Engineer: What is the target, and where does the binder sit?

Analyst: It is a bacterial FeoA-like domain protein, from a family associated with ferrous iron transport. The site spans an exposed strand edge, a neighboring helix and a loop. All structures and outcomes here are computed predictions, not measurements.

Engineer: The target sequence is: MKINEFDVGDLCIFKGYHHKNDYAMNLSSIGLLPGTLCKVLAYSPFKDMLQIEFRGNCVALRQKEVDGLVFEDYQL

The starting design, a 74-residue minibinder, is: PAARAAALAALSPEERAEIVRELRWLGELAKRGPVLVVFLEEQDAQAYPGVEEAERLEGPELRIDGRRVIVTPQ

Computed backbone of the complex, before any changes:
């Protein structure tokens, strides 16, 4: 699943990247690793940005840059 | 400063409008504490203060560290 398929307050598990790049490396360096539990905190009004929380970090990301990230519903 | 000006110059009018919306949202978010933004490219991060200045936005303070930006209220 892509992150934009989740609602505010939802929990999800980061599964990995479609392909590695410098963005993946940068997020990995702050703790976004395969298996990491994430929570969606907010969306911008036009959903061109969102904020997620993982491992105690709150990070805002641009939707167009996170398109290659894969998530899974935590409840499953 | 030269990287900032180059980043601003590379933006389409549509991209510039997107950044204006993003800056407004980030400013509101930052009222509750510093906000970390992570970008794909360093030049993307540099565009934000350029647009803020060019559009004369009374937006948040932006501290740039490569591809990362810390957003605080002004």
């Amino acid at each position: 699943m892509k992150i934009n398929e989740f609602d505010v307050g939802d929990l999800c598990i980061f599964k990995g990247y479609h392909h590695k790049n410098d963005y993946a490396m940068n997020l990995s360096s702050i703790g976004l690793l395969p298996g990491t539990l994430c929570k969606v905190l907010a969306y911008s009004p036009f959903k061109d940005m969102l904020q997620i929380e993982f491992r105690g970090n709150c990070v805002a990301l641009r939707q167009k840059e996170v398109d290659g990230l894969v998530f899974e519903d935590y409840q499953l | 400063p030269a990287a900032r000006a180059a980043a601003l110059a590379a933006l389409s009018p549509e991209e510039r409008a997107e950044i204006v919306r993003e800056l407004r949202w980030l400013g509101e978010l930052a009222k509750r504490g510093p906000v970390l933004v992570v970008f794909l490219e360093e030049q993307d991060a540099q565009a934000y203060p350029g647009v803020e200045e060019a559009e004369r936005l009374e937006g948040p303070e932006l501290r740039i560290d490569g591809r990362r930006v810390i957003v605080t209220p002004q």

How do they meet?

Analyst: The binder's first strand pairs with the target's strand at A60, while W25, on the binder's second helix, lies against target residues A42 to P45, M49 and L50.

Engineer: Starting from that binder, V35I+V38P: keep or toss?

Analyst: Toss; predicted binding worsens. Both sit on the binder's first strand. I35, like valine, only grazes the target. P38 still touches the target's Y23 and L27 but loses the backbone hydrogen bond with A60. Proline lacks an amide hydrogen, making it the likelier culprit, though this variant cannot separate the two.

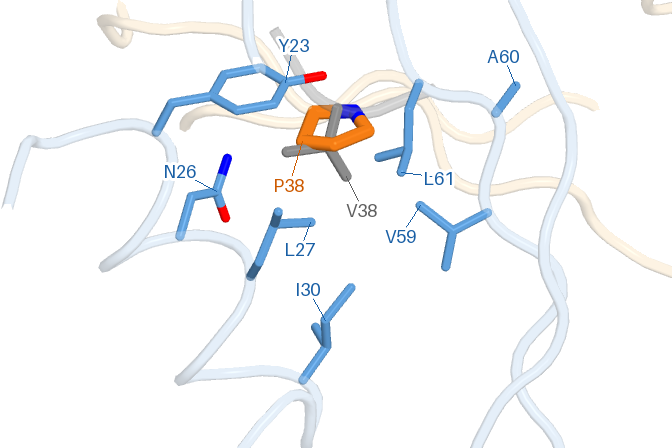
V38P near the target's Y23, L27 and A60, with the old side chain gray, the new one orange and target residues blue. These views use one predicted model apiece and draw its polar contacts as dashes; some don't hold up in repeat predictions, and the text doesn't count them.

Engineer: True or false: E22N+V37L would favor binding.

Analyst: True, as predicted, and it becomes the running best. On the binder's second helix, E22 sits near the like-charged target D48, whereas neutral N22 hydrogen-bonds to it. On the strand, L37 keeps valine's contact with the target's A60 and also reaches M49. Either relieved repulsion or added packing could explain the gain.

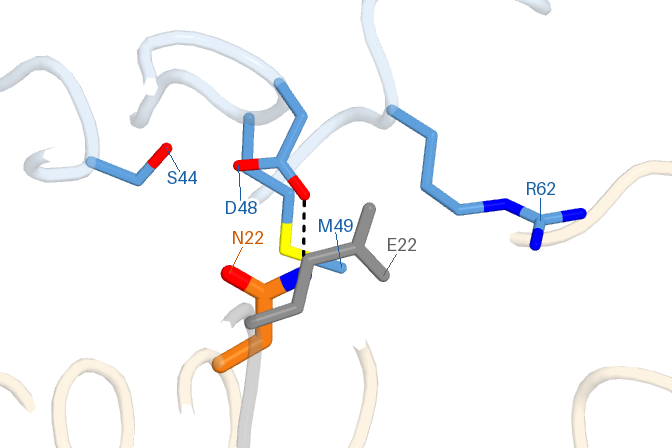
E22N with the target's D48 and M49.

Engineer: Good or bad for binding: V38P alone, on that new running best?

Analyst: Bad, in the prediction. Proline again gives up the backbone bond with the target's A60, along with packing on N26, and the binder's L40 loses its hold on the target's Y23 and E65. Interrupted strand pairing probably suffices to do harm.

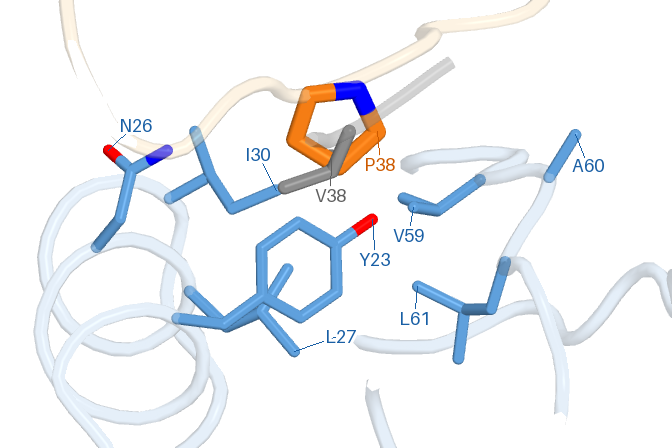
V38P with the target's Y23, N26, L27 and A60.

Engineer: Does L29Q gain or lose affinity relative to the running best?

Analyst: It gains predicted affinity and is carried forward. Both side chains on this second-helix position rest against the target's Q51, so the direct contact explains little. Glutamine may suit that polar neighbor better. The binder's R21 also regains a salt bridge with the target's D48, and the binder's L26 returns to M49.

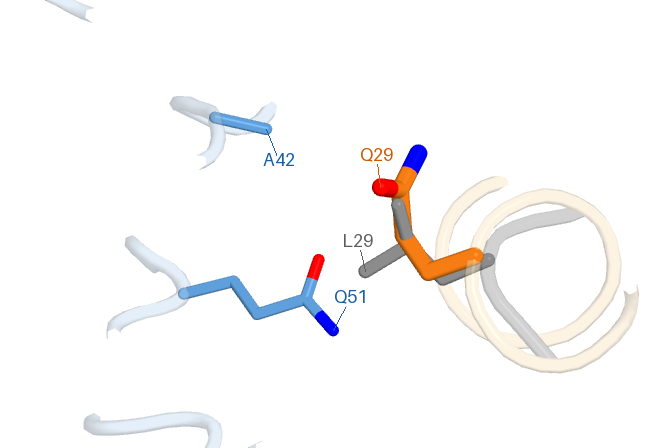
L29Q with the target's A42 and Q51.

Engineer: What would you expect F39N to do to binding strength?

Analyst: Probably weaken it greatly, so it is dropped. On the first strand, F39 lies against the target's R62, which the smaller asparagine hardly reaches. Backbone bonds from the binder's V38 and L40 to the target's A60 and E65 disappear too, suggesting that the ring steadies this whole stretch.

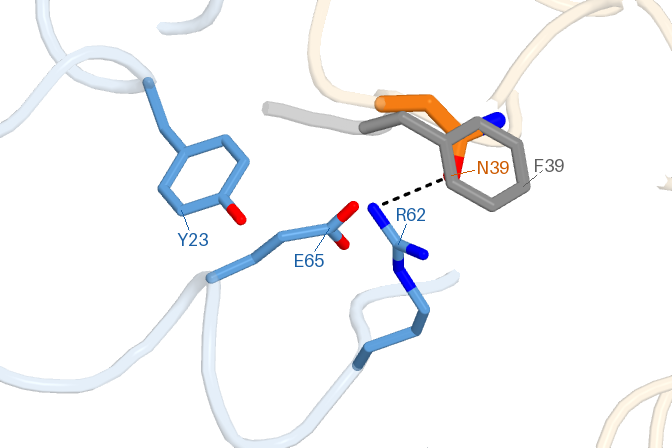
F39N with the target's Y23, R62 and E65.

Engineer: Tell me whether R21I+L36F affects binding.

Analyst: It seems to: predicted binding weakens. On the second helix, I21 touches the target's P45 and F46 but cannot keep arginine's salt bridge with D48. On the strand, F36 preserves the backbone pairing while trading the target's I30 for V59. Either change could be responsible.

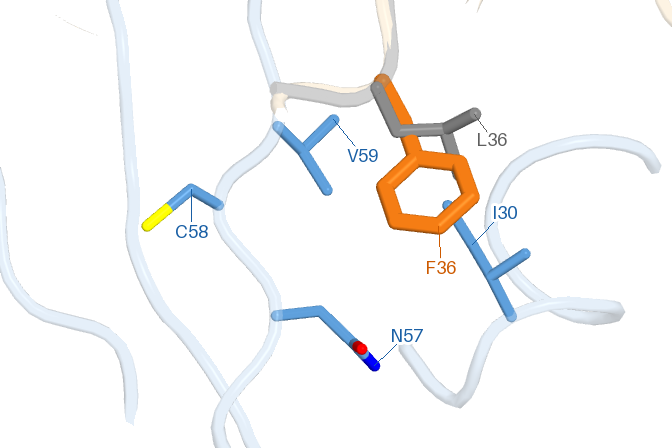
L36F with the target's I30, C58 and V59.

Engineer: V69L+V71I: keep or toss?

Analyst: Keep; predicted binding improves, making this the running best. Both lie on the binder's third strand, and neither steadily touches the target before or after. The contacts don't explain the gain, though larger hydrophobic side chains might fill out the binder's own core.

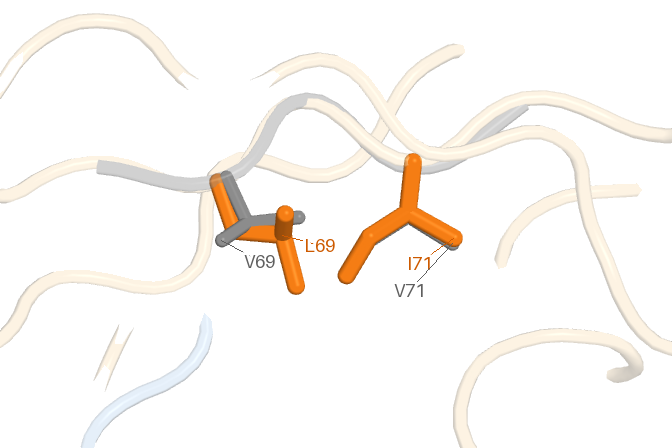
V69L+V71I, with no target residue close enough to be drawn.

Engineer: True or false: relative to the running best, R21I+Y48F would favor binding.

Analyst: False; it is predicted to disfavor binding strongly. I21 adds the target's P45 to arginine's contact with F46. On the binder's third helix, Y48 touches the target's M49, but F48 has no lasting contact. The hydroxyl may help position that ring, although its removal is not isolated here.

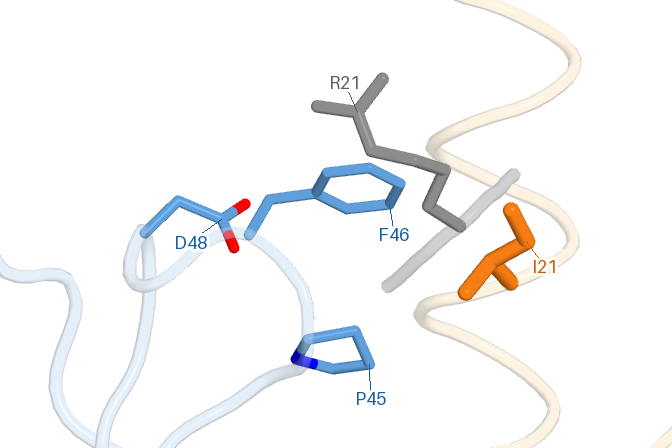
R21I with the target's P45, F46 and D48.

Engineer: Good or bad for binding: V35L?

Analyst: Very bad, by prediction. Valine only brushes the target, while leucine presses against its Q51, C58, V59 and A60. Yet the binder's D44 loses its salt bridge with the target's R62. Extra bulk at this end of the strand may shift the binder, sacrificing contacts farther along.

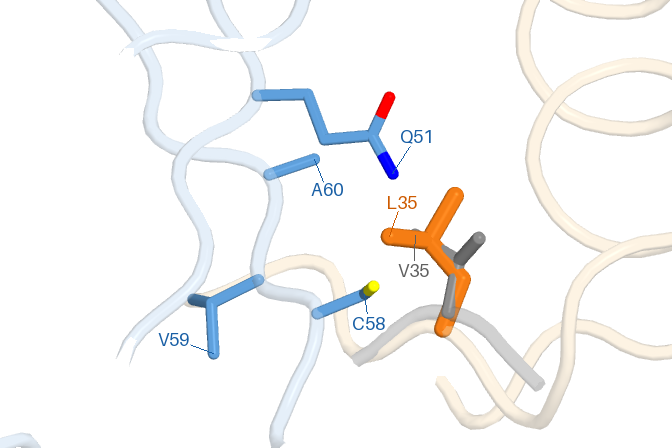
V35L with the target's Q51, C58, V59 and A60.

Engineer: Does R21W+Y48F gain or lose affinity?

Analyst: It loses a great deal of predicted affinity. Tryptophan rests on the target's F46, as arginine does, and F48 again leaves the target's M49. The binder's L40 also loses its backbone bond to the target's E65. Both Y48F variants fare poorly, which casts suspicion on it, but both also remove the binder's R21.

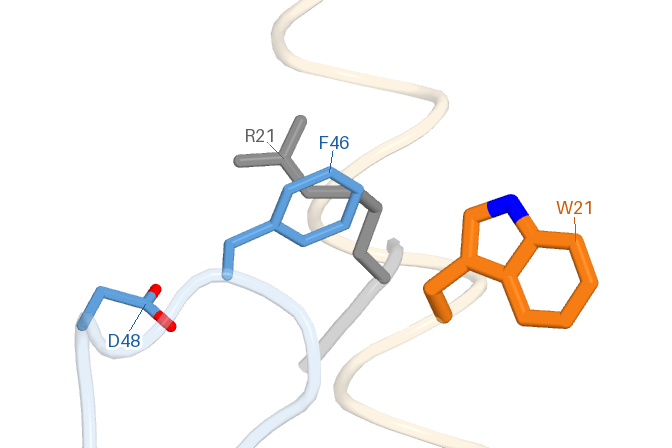
R21W with the target's F46 and D48.

Engineer: What would you expect from L37A+D44N?

Analyst: Probably much weaker binding. Alanine still touches the target's A60 but falls short of M49. On the third helix, N44 swaps aspartate's repulsion from the target's E65 for a hydrogen bond, but forfeits the salt bridge with R62. The lost packing and charge pairing plausibly outweigh that relief, in unknown shares.

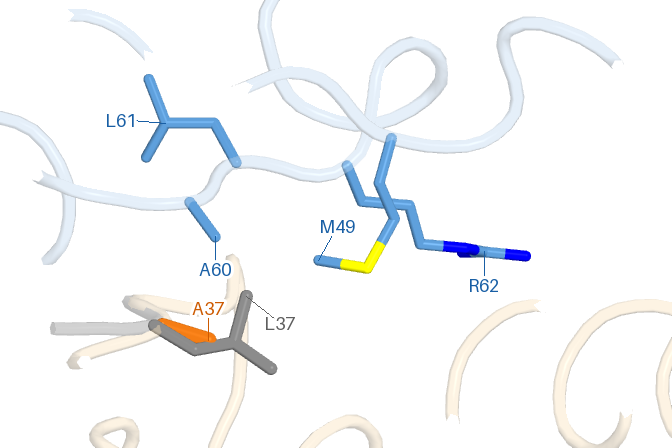
L37A with the target's M49, A60 and R62.

Engineer: Tell me whether R68D affects binding.

Analyst: It seems to: modelled binding weakens. From the third strand, R68 hydrogen-bonds to the target's N26 and S29 and leans on I30. Aspartate merely skims I30, and the neighboring binder R67 loses its salt bridge with the target's D22. A short, acidic side chain appears ill suited to this helix face.

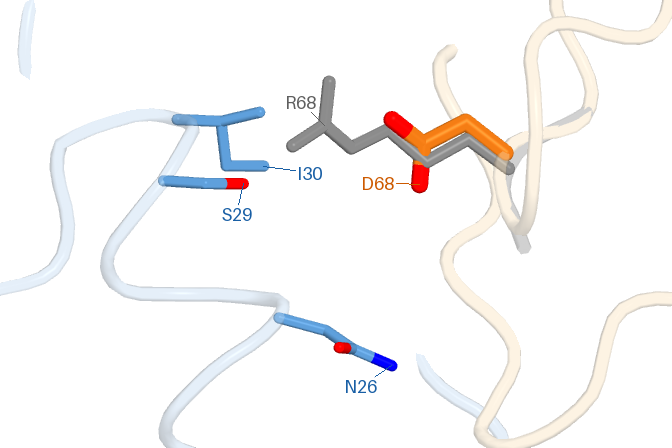
R68D with the target's N26, S29 and I30.

Engineer: L36F+L37M: keep or toss?

Analyst: Toss; predicted binding worsens sharply. F36 keeps its backbone bonds but leaves the target's V59, while M37 adds R62 to leucine's contacts with M49 and A60. Farther along, the binder's V38 and L40 lose their backbone bonds to the target's A60 and E65. The pair may unseat the strand.

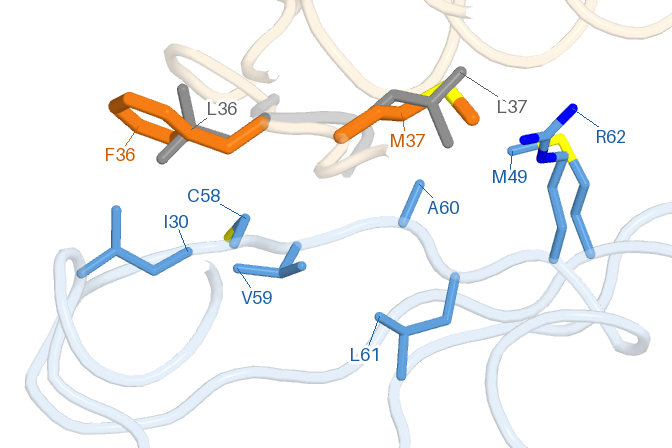
L36F+L37M with the target's M49, V59, A60 and R62.

Engineer: True or false: R21Q+L37R would favor binding.

Analyst: False; the prediction is much weaker binding. Q21 touches the target's P45 instead of F46. R37 gives up leucine's packing on the target's M49 and A60, and takes over the backbone bonds to C58 and A60 from the binder's L36. That suggests the strand slips by a residue, perhaps to keep a charge out of a hydrophobic spot, though Q21 may contribute.

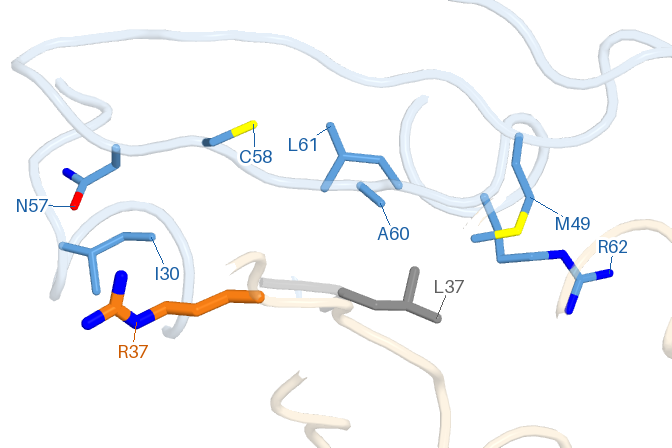
L37R with the target's M49, C58 and A60.

Engineer: Good or bad for binding: R68Q?

Analyst: Neither; predicted binding is about the same, so arginine stays. Glutamine loses the target's S29 and I30 but still packs against and hydrogen-bonds to N26. Taken with the aspartate result, this suggests that reaching N26 matters more than a positive charge.

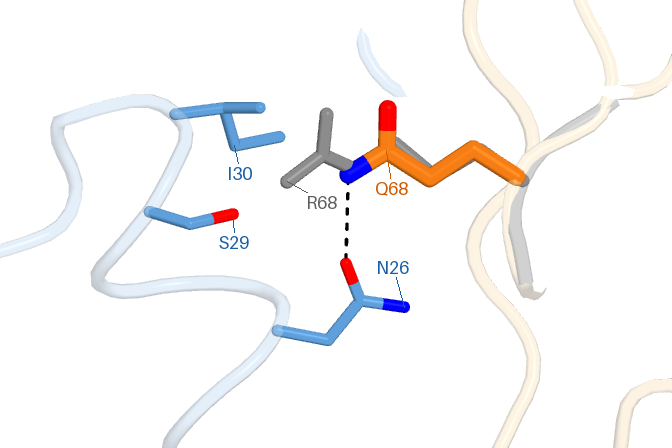
R68Q with the target's N26, S29 and I30.

Engineer: Does V38L gain or lose affinity?

Analyst: It loses predicted affinity heavily. Leucine meets the same target residues as valine, Y23, N26 and L27, but the backbone bond with A60 goes, and the binder's R67 and R68 lose contacts with that N26. The space between the target's helix and strand may be too tight for it.

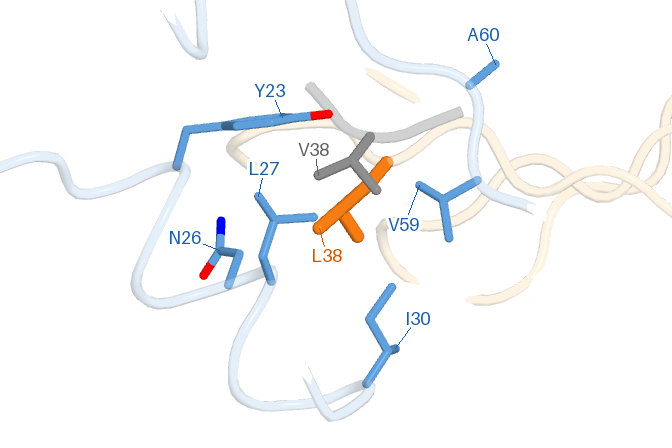
V38L with the target's Y23, N26, L27 and A60.

Engineer: What would you expect V38I+L40F to do?

Analyst: Probably weaken binding greatly. I38 keeps the bond with the target's A60 and additionally reaches I30. In the loop after the strand, F40 retains the target's Y23 and E65 but loses D22. The binder's R67 and R68 again lose bonds to the target's N26. Crowding is plausible, though neither substitution can be singled out.

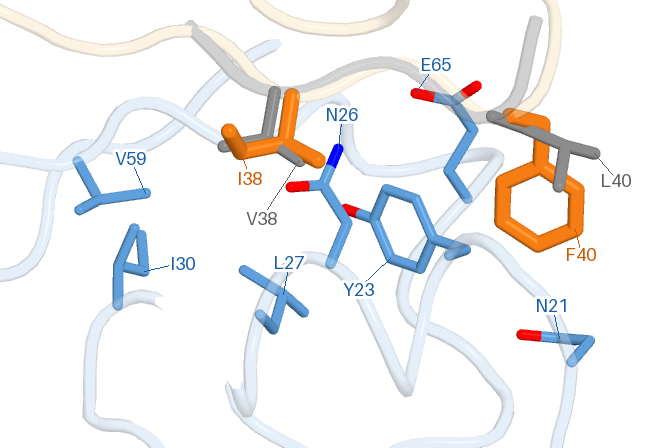
V38I+L40F with the target's Y23, N26, I30 and E65.

Engineer: Which design comes out best overall?

Analyst: The one carrying E22N+L29Q+V37L+V69L+V71I. It is predicted to bind far better than the start, with a confidently modelled interface.

Its sequence is: PAARAAALAALSPEERAEIVRNLRWLGEQAKRGPVLLVFLEEQDAQAYPGVEEAERLEGPELRIDGRRLIITPQ

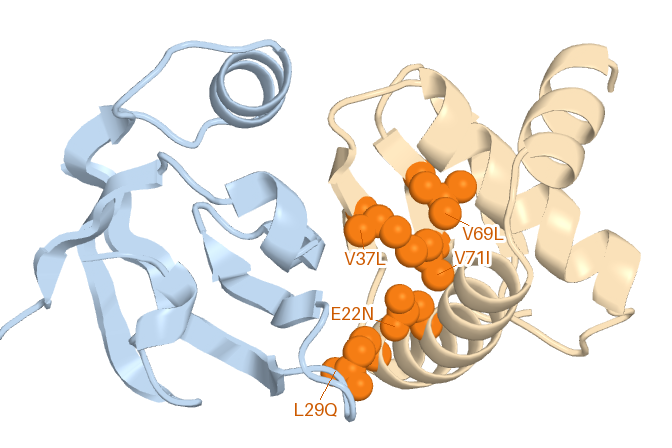
The whole final complex, with the target pale blue, the binder pale orange and side chains that differ from the start as orange spheres.

Engineer: So what does this target want from a binder?

Analyst: The predictions favor a strand whose L36 and V38 pair with the target's C58 and A60 backbone. Along it, they prefer compact valines at 35 and 38, leucine at 37 against the target's M49, and phenylalanine at 39 against R62. The binder's L40 and acidic D44 hold the target's E65 and R62 respectively.

On the binder's second helix, the favored design has W25 against the target's A42 to P45 stretch, a neutral hydrogen-bonding residue at 22 facing D48, and glutamine at 29 facing Q51. Its third strand offers a long polar side chain at 68 to the target's N26, with leucine and isoleucine at 69 and 71 away from the interface. The binder's R21 and Y48 seem worth retaining, though neither is changed alone.

The predictions disfavor proline or added bulk at binder position 38, leucine at 35, asparagine at 39 and aspartate at 68. On evidence from paired substitutions only, they also argue against a ring at 36 and a tiny or charged residue at 37. Added local contact tends not to pay when it disturbs the strand pairing or the polar contacts around it.